Antibody variants against a DUF4325 domain-containing protein from Cyclobacteriaceae

Target sequence: MVKIREILSKNIAILHSDGLKVYNAIMEELAQDKRFSVSFEGITTSTTAFLNASIGKVLMNSPEAVDKMEIKNAEDSVLDKIEWVKENALNTGIRVAREDAMREYLENA

Starting antibody Fv, with each chain numbered sequentially: VH: QVQLQESGPGLVKPSETLSLTCTVSGSSRTGYASHWVRQPPGKGLEGLGVIFYAGGAVYNSALMSRVTISKDNSKSQVSLKMSSLTAADTAVYYCARKSLNSGMDVWGQGTTVTVSS VL: DIQMTQSPSSLSASLGDRVTISCSASQGNEYYFNWYQQKPDGTVKLLIYYAKKLQSGVPSRFSGSGSGTDYTLTISSLQPEDIATYYCQQEYLGLVTFGGGTKLEIK

Predicted starting complex, target first:
């Protein structure tokens, strides 16, 4: 299990550099070729900058992780951001027209 | 585990506003986006829109001027409002939920709405 | 935006037959492509997600394949309970688009 609160030692996950730490931990779990969880327990605030650098980067590099990685304990506002980040990483057709759609989606979250 | 049930009027008049409610029972709110889908008699399934976990909504572009989806987490309810009804809006209306890592894996039974004078 | 073309629109087959249903999307991604079964009573169930992953509780005679714009649902040996209408579905920016449906009957 990847525990974001323990990796970052804080309750906010907002920086790109924080995302890269979590990215590395997820890649270590993915290398075990087993299903695993990423826990947002204790995380009260997260940004698309952090999520793109962590979950988004994993999925862009290793799309098969989508079926191996289970998201746990994320608040609704974080789940909204994860939905967008996952679609942007996995659905290559979206990347061309994504700026206006991303703004609308996130403004409604 | 998670169960969905649509409710609302079965018969409505043209030009009126349809109000439907989807009641969610049996589980946690975590990990679900809520969809409304309809099916006119003898026709296929048509997605109307989705409301995400924190309440942002996105609508089918052909219908977005007439459709509003909202939710009330305290009542475990998702609602559909559709204005300016015509006979073409006669259909079975379904609510469905999508988990983060799947398709729409929980569906309600559907409720029939007839738009007639 | 997404155009979904599902074929055939109807199909009659014998018990035990292998059945194939096709779906083309104007644009698509296998991680947002699903198949649904609608029974005659109107009940809808998810069969396959991510183009080829079998939903829990779905019999193994169902399988999905494809990527990009072209996808296939296969029933390896048709059973009586498989009388239904089948829909392909793509998700784009949260919105769902369905194919026109394939009504499957047993002759």
């Amino acid at each position: 299990m990847v525990k974001i609160r323990e990796i970052l030692s804080k309750n906010i996950a907002i920086l790109h550099s924080d995302g890269l730490k979590v990215y590395n931990a997820i890649m270590e779990e993915l290398a075990q070729d087993k299903r695993f969880s990423v826990s947002f327990e204790g995380i009260t605030t997260s940004t698309t900058a952090f999520l793109n650098a962590s979950i988004g980067k994993v999925l862009m590099n290793s799309p098969e992780a989508v079926d191996k990685m289970e998201i746990k304990n994320a608040e609704d506002s974080v789940l909204d951001k994860i939905e967008w980040v996952k679609e942007n990483a996995l659905n290559t057709g979206i990347r061309v027209a994504r700026e206006d759609a991303m703004r609308e989606y996130l403004e409604n979250a | 585990q998670v169960q969905l049930q649509e409710s609302g009027p079965g018969l409505v008049k043209p030009s009126e506003t349809l109000s439907l409610t989807c009641t969610v029972s049996g589980s946690s709110r975590t990990g679900y986006a809520s969809h409304w889908v309809r099916q006119p008699p003898g026709k296929g399934l048509e997605g109307l829109g989705v409301i995400f976990y924190a309440g942002g909504a996105v609508y089918n572009s052909a219908l977005m001027s007439r459709v509003t989806i909202s939710k009330d987490n305290s009542k475990s309810q998702v609602s559909l409002k559709m204005s300016s009804l015509t006979a073409a809006d006669t259909a079975v209306y379904y609510c469905a939920r999508k988990s983060l890592n799947s398709g729409m894996d929980v569906w309600g039974q559907g409720t029939t709405v007839t738009v007639s004078s | 935006d997404i155009q979904m073309t599902q074929s055939p629109s109807s199909l009659s087959a014998s018990l035990g037959d292998r059945v194939t249903i096709s779906c083309s999307a104007s644009q698509g991604n296998e991680y947002y492509f699903n198949w649904y079964q609608q029974k005659p009573d109107g009940t809808v169930k998810l069969l396959i997600y991510y183009a080829k992953k079998l939903q829990s509780g779905v019999p193994s005679r169902f399988s999905g394949s494809g990527s990009g714009t072209d996808y296939t649902l296969t029933i390896s040996s048709l059973q009586p309970e498989d009388i239904a209408t089948y829909y392909c579905q793509q998700e784009y920016l949260g919105l769902v688009t369905f194919g026109g449906g394939t009504k499957l009957e047993i002759k």

All structures here were computed rather than measured, so every effect on binding is a prediction.

1. Heavy F52N + light Y31N sharply weakened predicted binding relative to the start, the first running best. Heavy Phe52 had only grazed target Asp80 and Tyr105, whereas light Tyr31 had rested on target Pro63, Val66 and Leu90. Asparagine may have covered that nonpolar patch poorly, but the design had no reliable pose to confirm this.

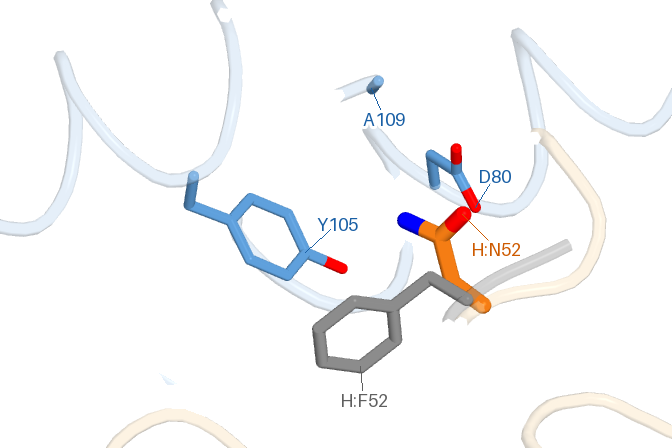
Heavy F52N overlaid on the earlier pose near target Asp80, Tyr105 and Ala109, with the old side chain gray, the new one orange and target residues blue. The close-ups each come from a single predicted structure, whose polar contacts are dashed; the text follows the consensus of the predictions, so the two can differ.

2. With light Y31H + light K53Y, predicted affinity fell steeply, and the binding geometry became uncertain. Histidine offered a smaller, more polar ring to the same nonpolar patch, while tyrosine could not reproduce the salt bridge from light Lys53 to target Asp67. Either change could have mattered.

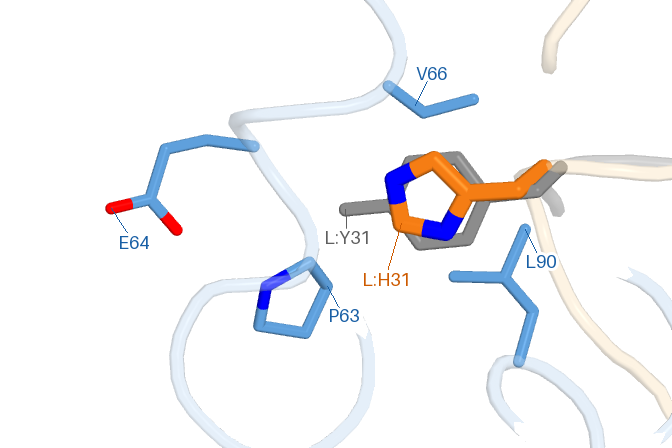
Light Y31H beside target Pro63, Glu64, Val66 and Leu90.

3. Heavy L100I + light Y31N brought a large predicted loss. Heavy Leu100 had lain against target Ile71, Ile82, Glu83 and Lys86, and isoleucine kept its size and hydrophobicity. No dependable complex emerged, but a third failure without light Tyr31 cast suspicion on the loss of that ring.

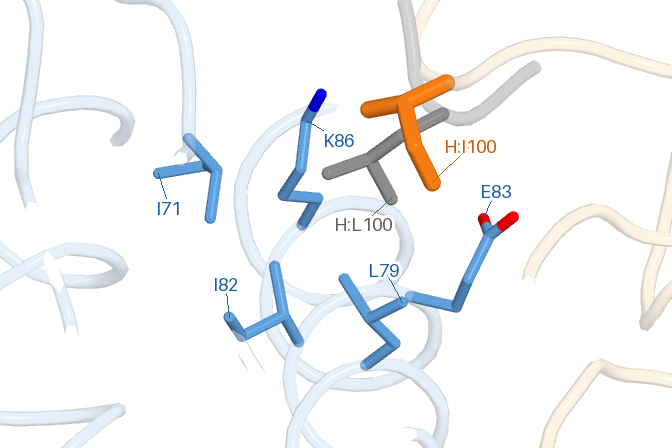
Heavy L100I overlaid on the earlier pose among target Ile71, Leu79, Ile82, Glu83 and Lys86.

4. Heavy Y53H + light Y50W was strongly disfavored by the calculation, which could not place the antibody with confidence. Heavy Tyr53 had spanned target Asp76, Leu79, Asp80 and Glu83, hydrogen-bonding to the last two. Histidine may have been too short, or tryptophan too bulky where light Tyr50 had met target Val66 and Asp67.

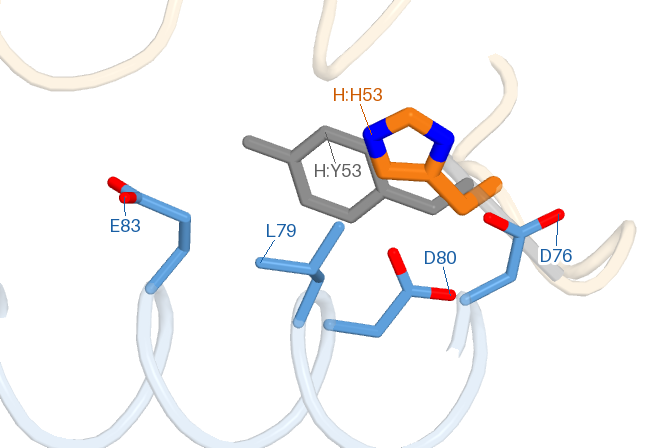
Heavy Y53H beside target Asp76, Leu79, Asp80 and Glu83.

5. For heavy G55L + heavy G56W, the predicted effect was strongly negative, with no settled pose. The only steady contact from these CDR-H2 glycines had been a light touch of Gly55 on target Asp80. Large side chains may have crowded the target or distorted the loop carrying heavy Tyr53.

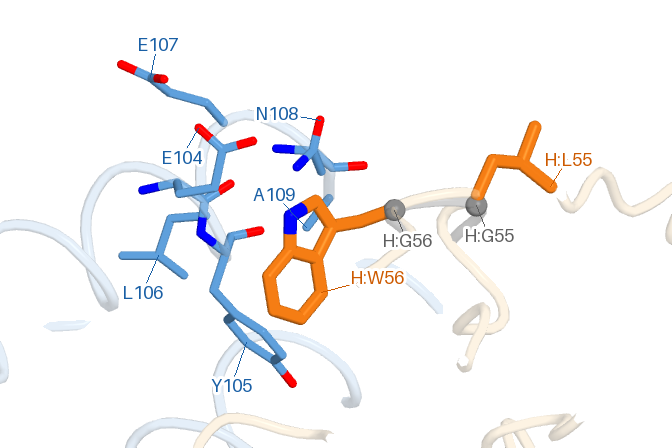
Heavy G55L + heavy G56W overlaid on the earlier pose near target Glu104 through Ala109.

6. Heavy T30S + light Y92F raised predicted affinity and became the running best. Heavy Ser30 brushed target Asp76, where threonine had made no steady contact. Light Phe92 kept the packing on target Ile94 and added Gly93. Shedding the hydroxyl may have suited this nonpolar spot, although neither mutation was tested alone.

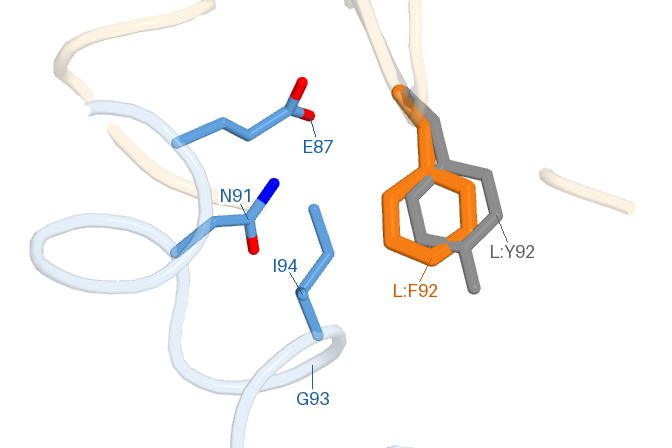
Light Y92F beside target Glu87, Asn91, Gly93 and Ile94.

7. Predicted binding was much weaker with heavy G31F + heavy F52I, and no trustworthy pose was found. The backbone of heavy Gly31 had hydrogen-bonded to target Asp76, a close approach that a bulky ring might obstruct. Isoleucine also removed the aromatic ring that, in the running best, lay against target Trp84.

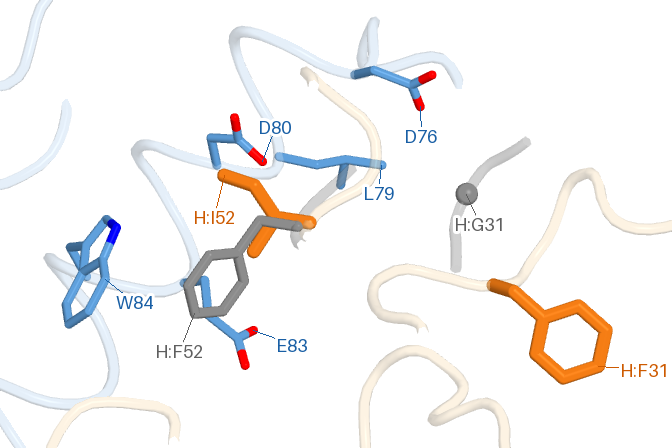
Heavy G31F + heavy F52I overlaid on the earlier pose near target Asp76, Asp80 and Trp84.

8. Heavy N101E + light Y31K produced a large predicted loss and left the complex ill-defined. Heavy Asn101 had hydrogen-bonded to target Lys86, which glutamate might in principle have attracted. Any such benefit was evidently insufficient in a design that also put a charge in place of light Tyr31, against target Pro63, Val66 and Leu90.

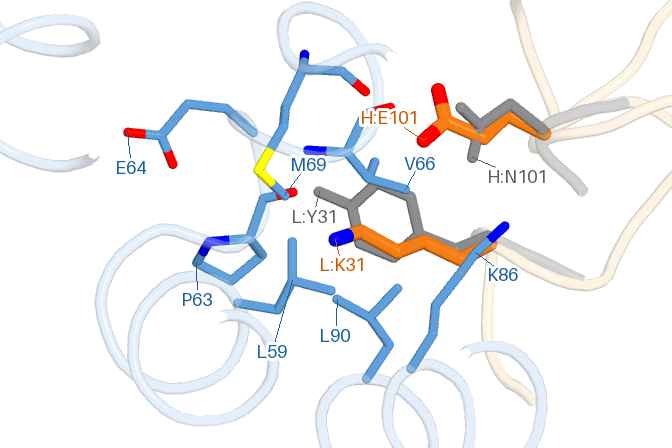
Heavy N101E + light Y31K overlaid on the earlier pose near target Pro63, Val66, Met69, Lys86 and Leu90.

9. Heavy L100I + light K53T was favored by the calculation and became the running best. Heavy Ile100 added packing on target Leu79 and Lys86, while heavy Asn101 gained contact with target Glu70 and Ile71, including a hydrogen bond to the Ile71 backbone. Light Thr53 traded the salt bridge to target Asp67 for a hydrogen bond and removed a positive charge near target Arg35. Better packing and less repulsion could both have contributed, and the result pointed further toward light Y31N as the problem in design 3.

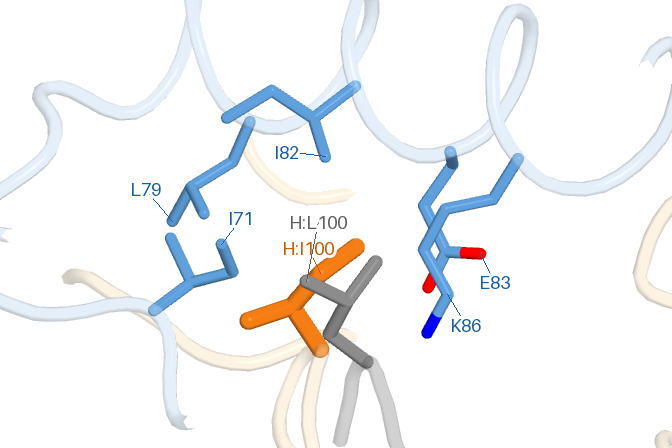
Heavy L100I among target Ile71, Leu79, Ile82, Glu83 and Lys86.

10. Predicted affinity fell far with heavy I100F + light Y32F. Heavy Phe100 no longer packed against target Leu79 or Lys86, and light Phe32 lacked the hydroxyl that had bonded to the backbone of target Glu87. Heavy Asn101 also shifted from target Ile71 to Met69, and heavy Gly31 lost its bond to target Asp76, suggesting a wider disturbance of the fit.

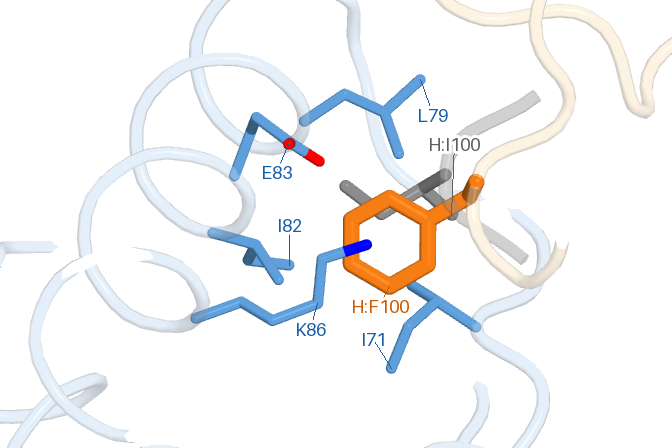
Heavy I100F among target Ile71, Leu79, Ile82, Glu83 and Lys86.

11. Heavy F52Y + heavy N101D had a strongly negative predicted effect, and the pose was unresolved. Heavy Phe52 had scarcely met target Asp80, but heavy Asn101 had engaged target Glu70 and the Ile71 backbone. Aspartate has no side-chain hydrogen-bond donor and may have been repelled by Glu70, as glutamate might have been in design 8.

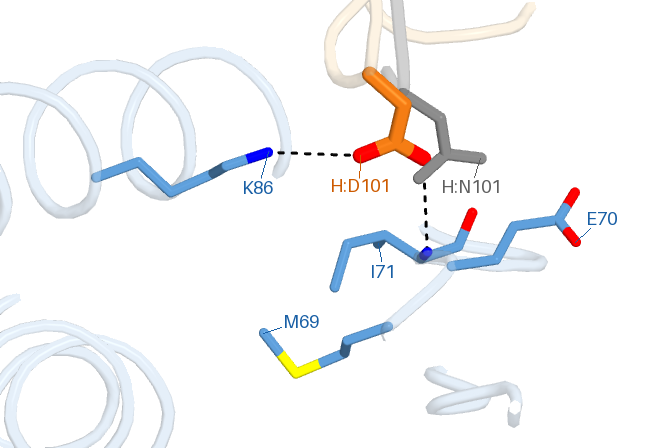
Heavy N101D beside target Met69, Glu70, Ile71 and Lys86.

12. Heavy A54K + light N29M made predicted binding far weaker, yielding no credible complex. Heavy Ala54 had sat against target Asp76, with its backbone bonded to Asp80, so lysine may have lacked room despite its complementary charge. Light Asn29 had only skimmed target Leu90 and Asn91, and its share in the loss was unclear.

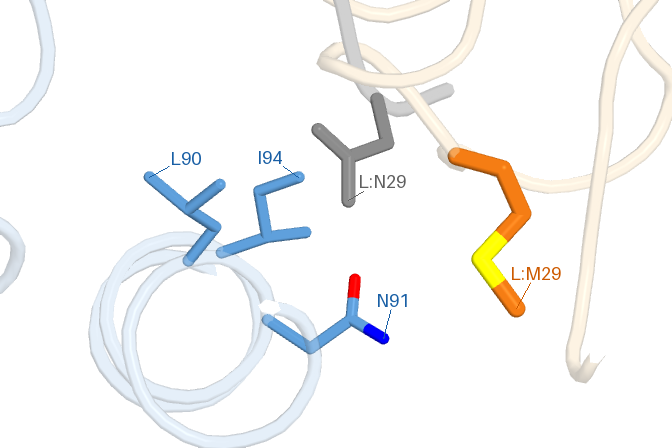
Light N29M overlaid on the earlier pose near target Leu90, Asn91 and Ile94.

13. Heavy I100L + light F92T lowered predicted affinity. Heavy Leu100 touched the same target residues as isoleucine, but heavy Asn101 lost its packing on target Ile71. Light position 92 made only marginal contacts before and after, so the contacts explained the loss only in part.

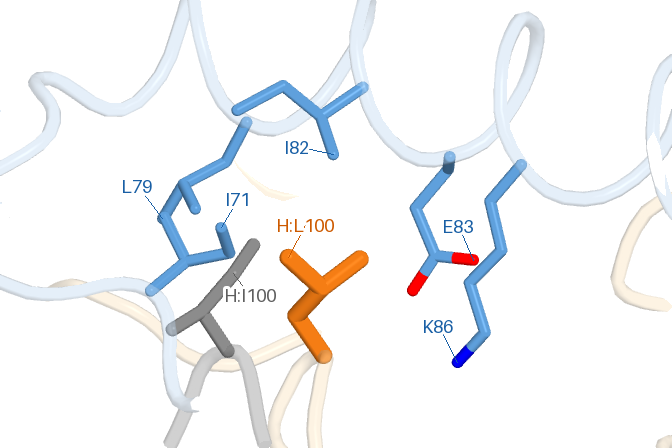
Heavy I100L among target Ile71, Leu79, Ile82, Glu83 and Lys86.

14. The calculation strongly disfavored heavy S30Y + light F92G and gave no firm pose. Heavy Ser30 had lightly touched target Asp76, and light Phe92 had done likewise with target Glu87 and Asn91. Such faint contacts did not explain the result, though added bulk in CDR-H1 or a looser CDR-L3 might.

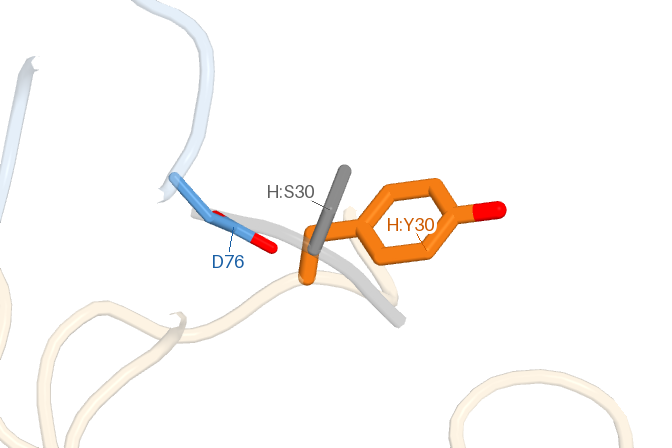
Heavy S30Y overlaid on the earlier pose near target Asp76.

15. Heavy F52M + heavy I100L gave a predicted loss. Heavy Met52 packed against target Glu83, where phenylalanine had only grazed Asp80. As in design 13, however, heavy Asn101 lost its packing on target Ile71, suggesting that isoleucine at heavy position 100 positioned its neighbor better than leucine did.

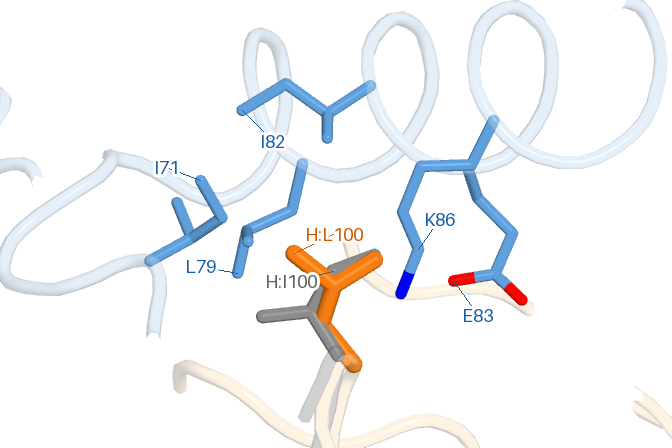
Heavy I100L with target Ile71, Leu79, Ile82, Glu83 and Lys86.

16. Heavy F52M + light L93R gave a predicted gain and became the running best. Heavy Met52 lightly touched target Asp80 and Glu83, and light Arg93 retained the backbone hydrogen bond to target Glu87. Light Tyr31 gained target Glu64, light Tyr32 exchanged target Leu90 for Lys86, and heavy Ile100 lost its packing on Lys86. Arginine may have complemented this acidic surface, but no new salt bridge appeared, and neither mutation could be credited alone.

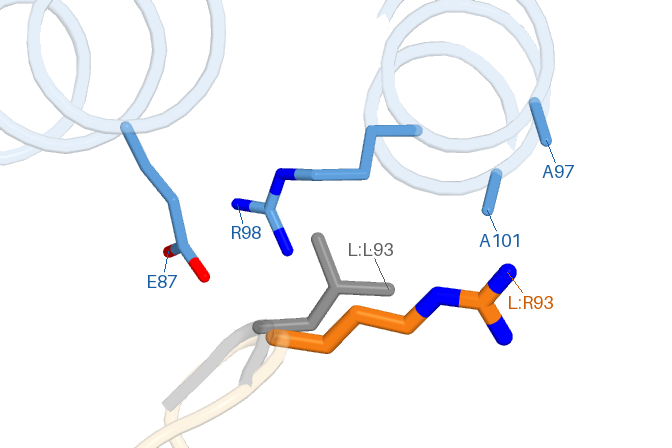
Light L93R near target Glu87, Ala97, Arg98 and Ala101, with the old binder overlaid on the new pose.

Design 16 was the best overall, with a confidently modeled interface and much stronger predicted binding than the start. It carried heavy T30S + F52M + L100I and light K53T + Y92F + L93R.

Final sequence: VH: QVQLQESGPGLVKPSETLSLTCTVSGSSRSGYASHWVRQPPGKGLEGLGVIMYAGGAVYNSALMSRVTISKDNSKSQVSLKMSSLTAADTAVYYCARKSINSGMDVWGQGTTVTVSS VL: DIQMTQSPSSLSASLGDRVTISCSASQGNEYYFNWYQQKPDGTVKLLIYYAKTLQSGVPSRFSGSGSGTDYTLTISSLQPEDIATYYCQQEFRGLVTFGGGTKLEIK

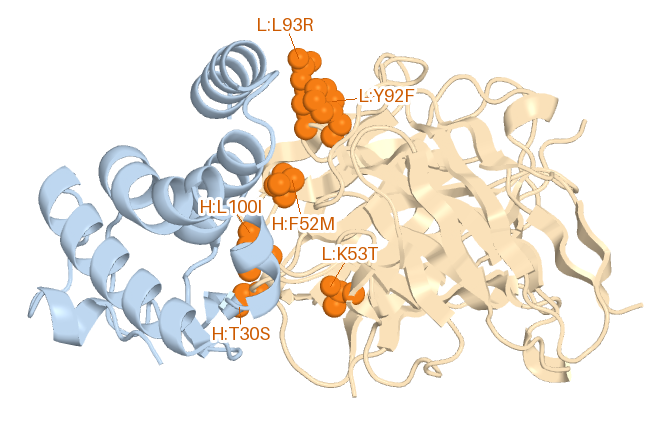
The final complex, with the target pale blue, the binder pale orange and side chains that differ from the start as orange spheres.

The predictions favored a binder that covered the target's nonpolar patches and hydrogen-bonded to their acidic rims. On the heavy chain, this meant isoleucine at 100 against target Ile71, Leu79 and Ile82, with neutral Asn101 bonding to the Ile71 backbone. Heavy Tyr53 and Lys98 engaged target Glu83, while small heavy Gly31 and Ala54 offered their backbones to target Asp76 and Asp80.

On the light chain, the favored arrangement placed Tyr31 over target Pro63, Val66 and Leu90, with Tyr32 and Tyr50 hydrogen-bonding around target Glu83, Lys86 and Glu87. Neutral light Thr53 sufficed at target Asp67, and light Phe92, light Arg93 and heavy Met52 suited the periphery.

The predictions argued against replacing the interface tyrosines, especially light Tyr31, and against an acid at heavy 101 or leucine or phenylalanine at heavy 100. Bulk at heavy 30, 31 and 54 through 56 was also disfavored. Because every design changed two residues, these preferences remain inferences from paired mutations.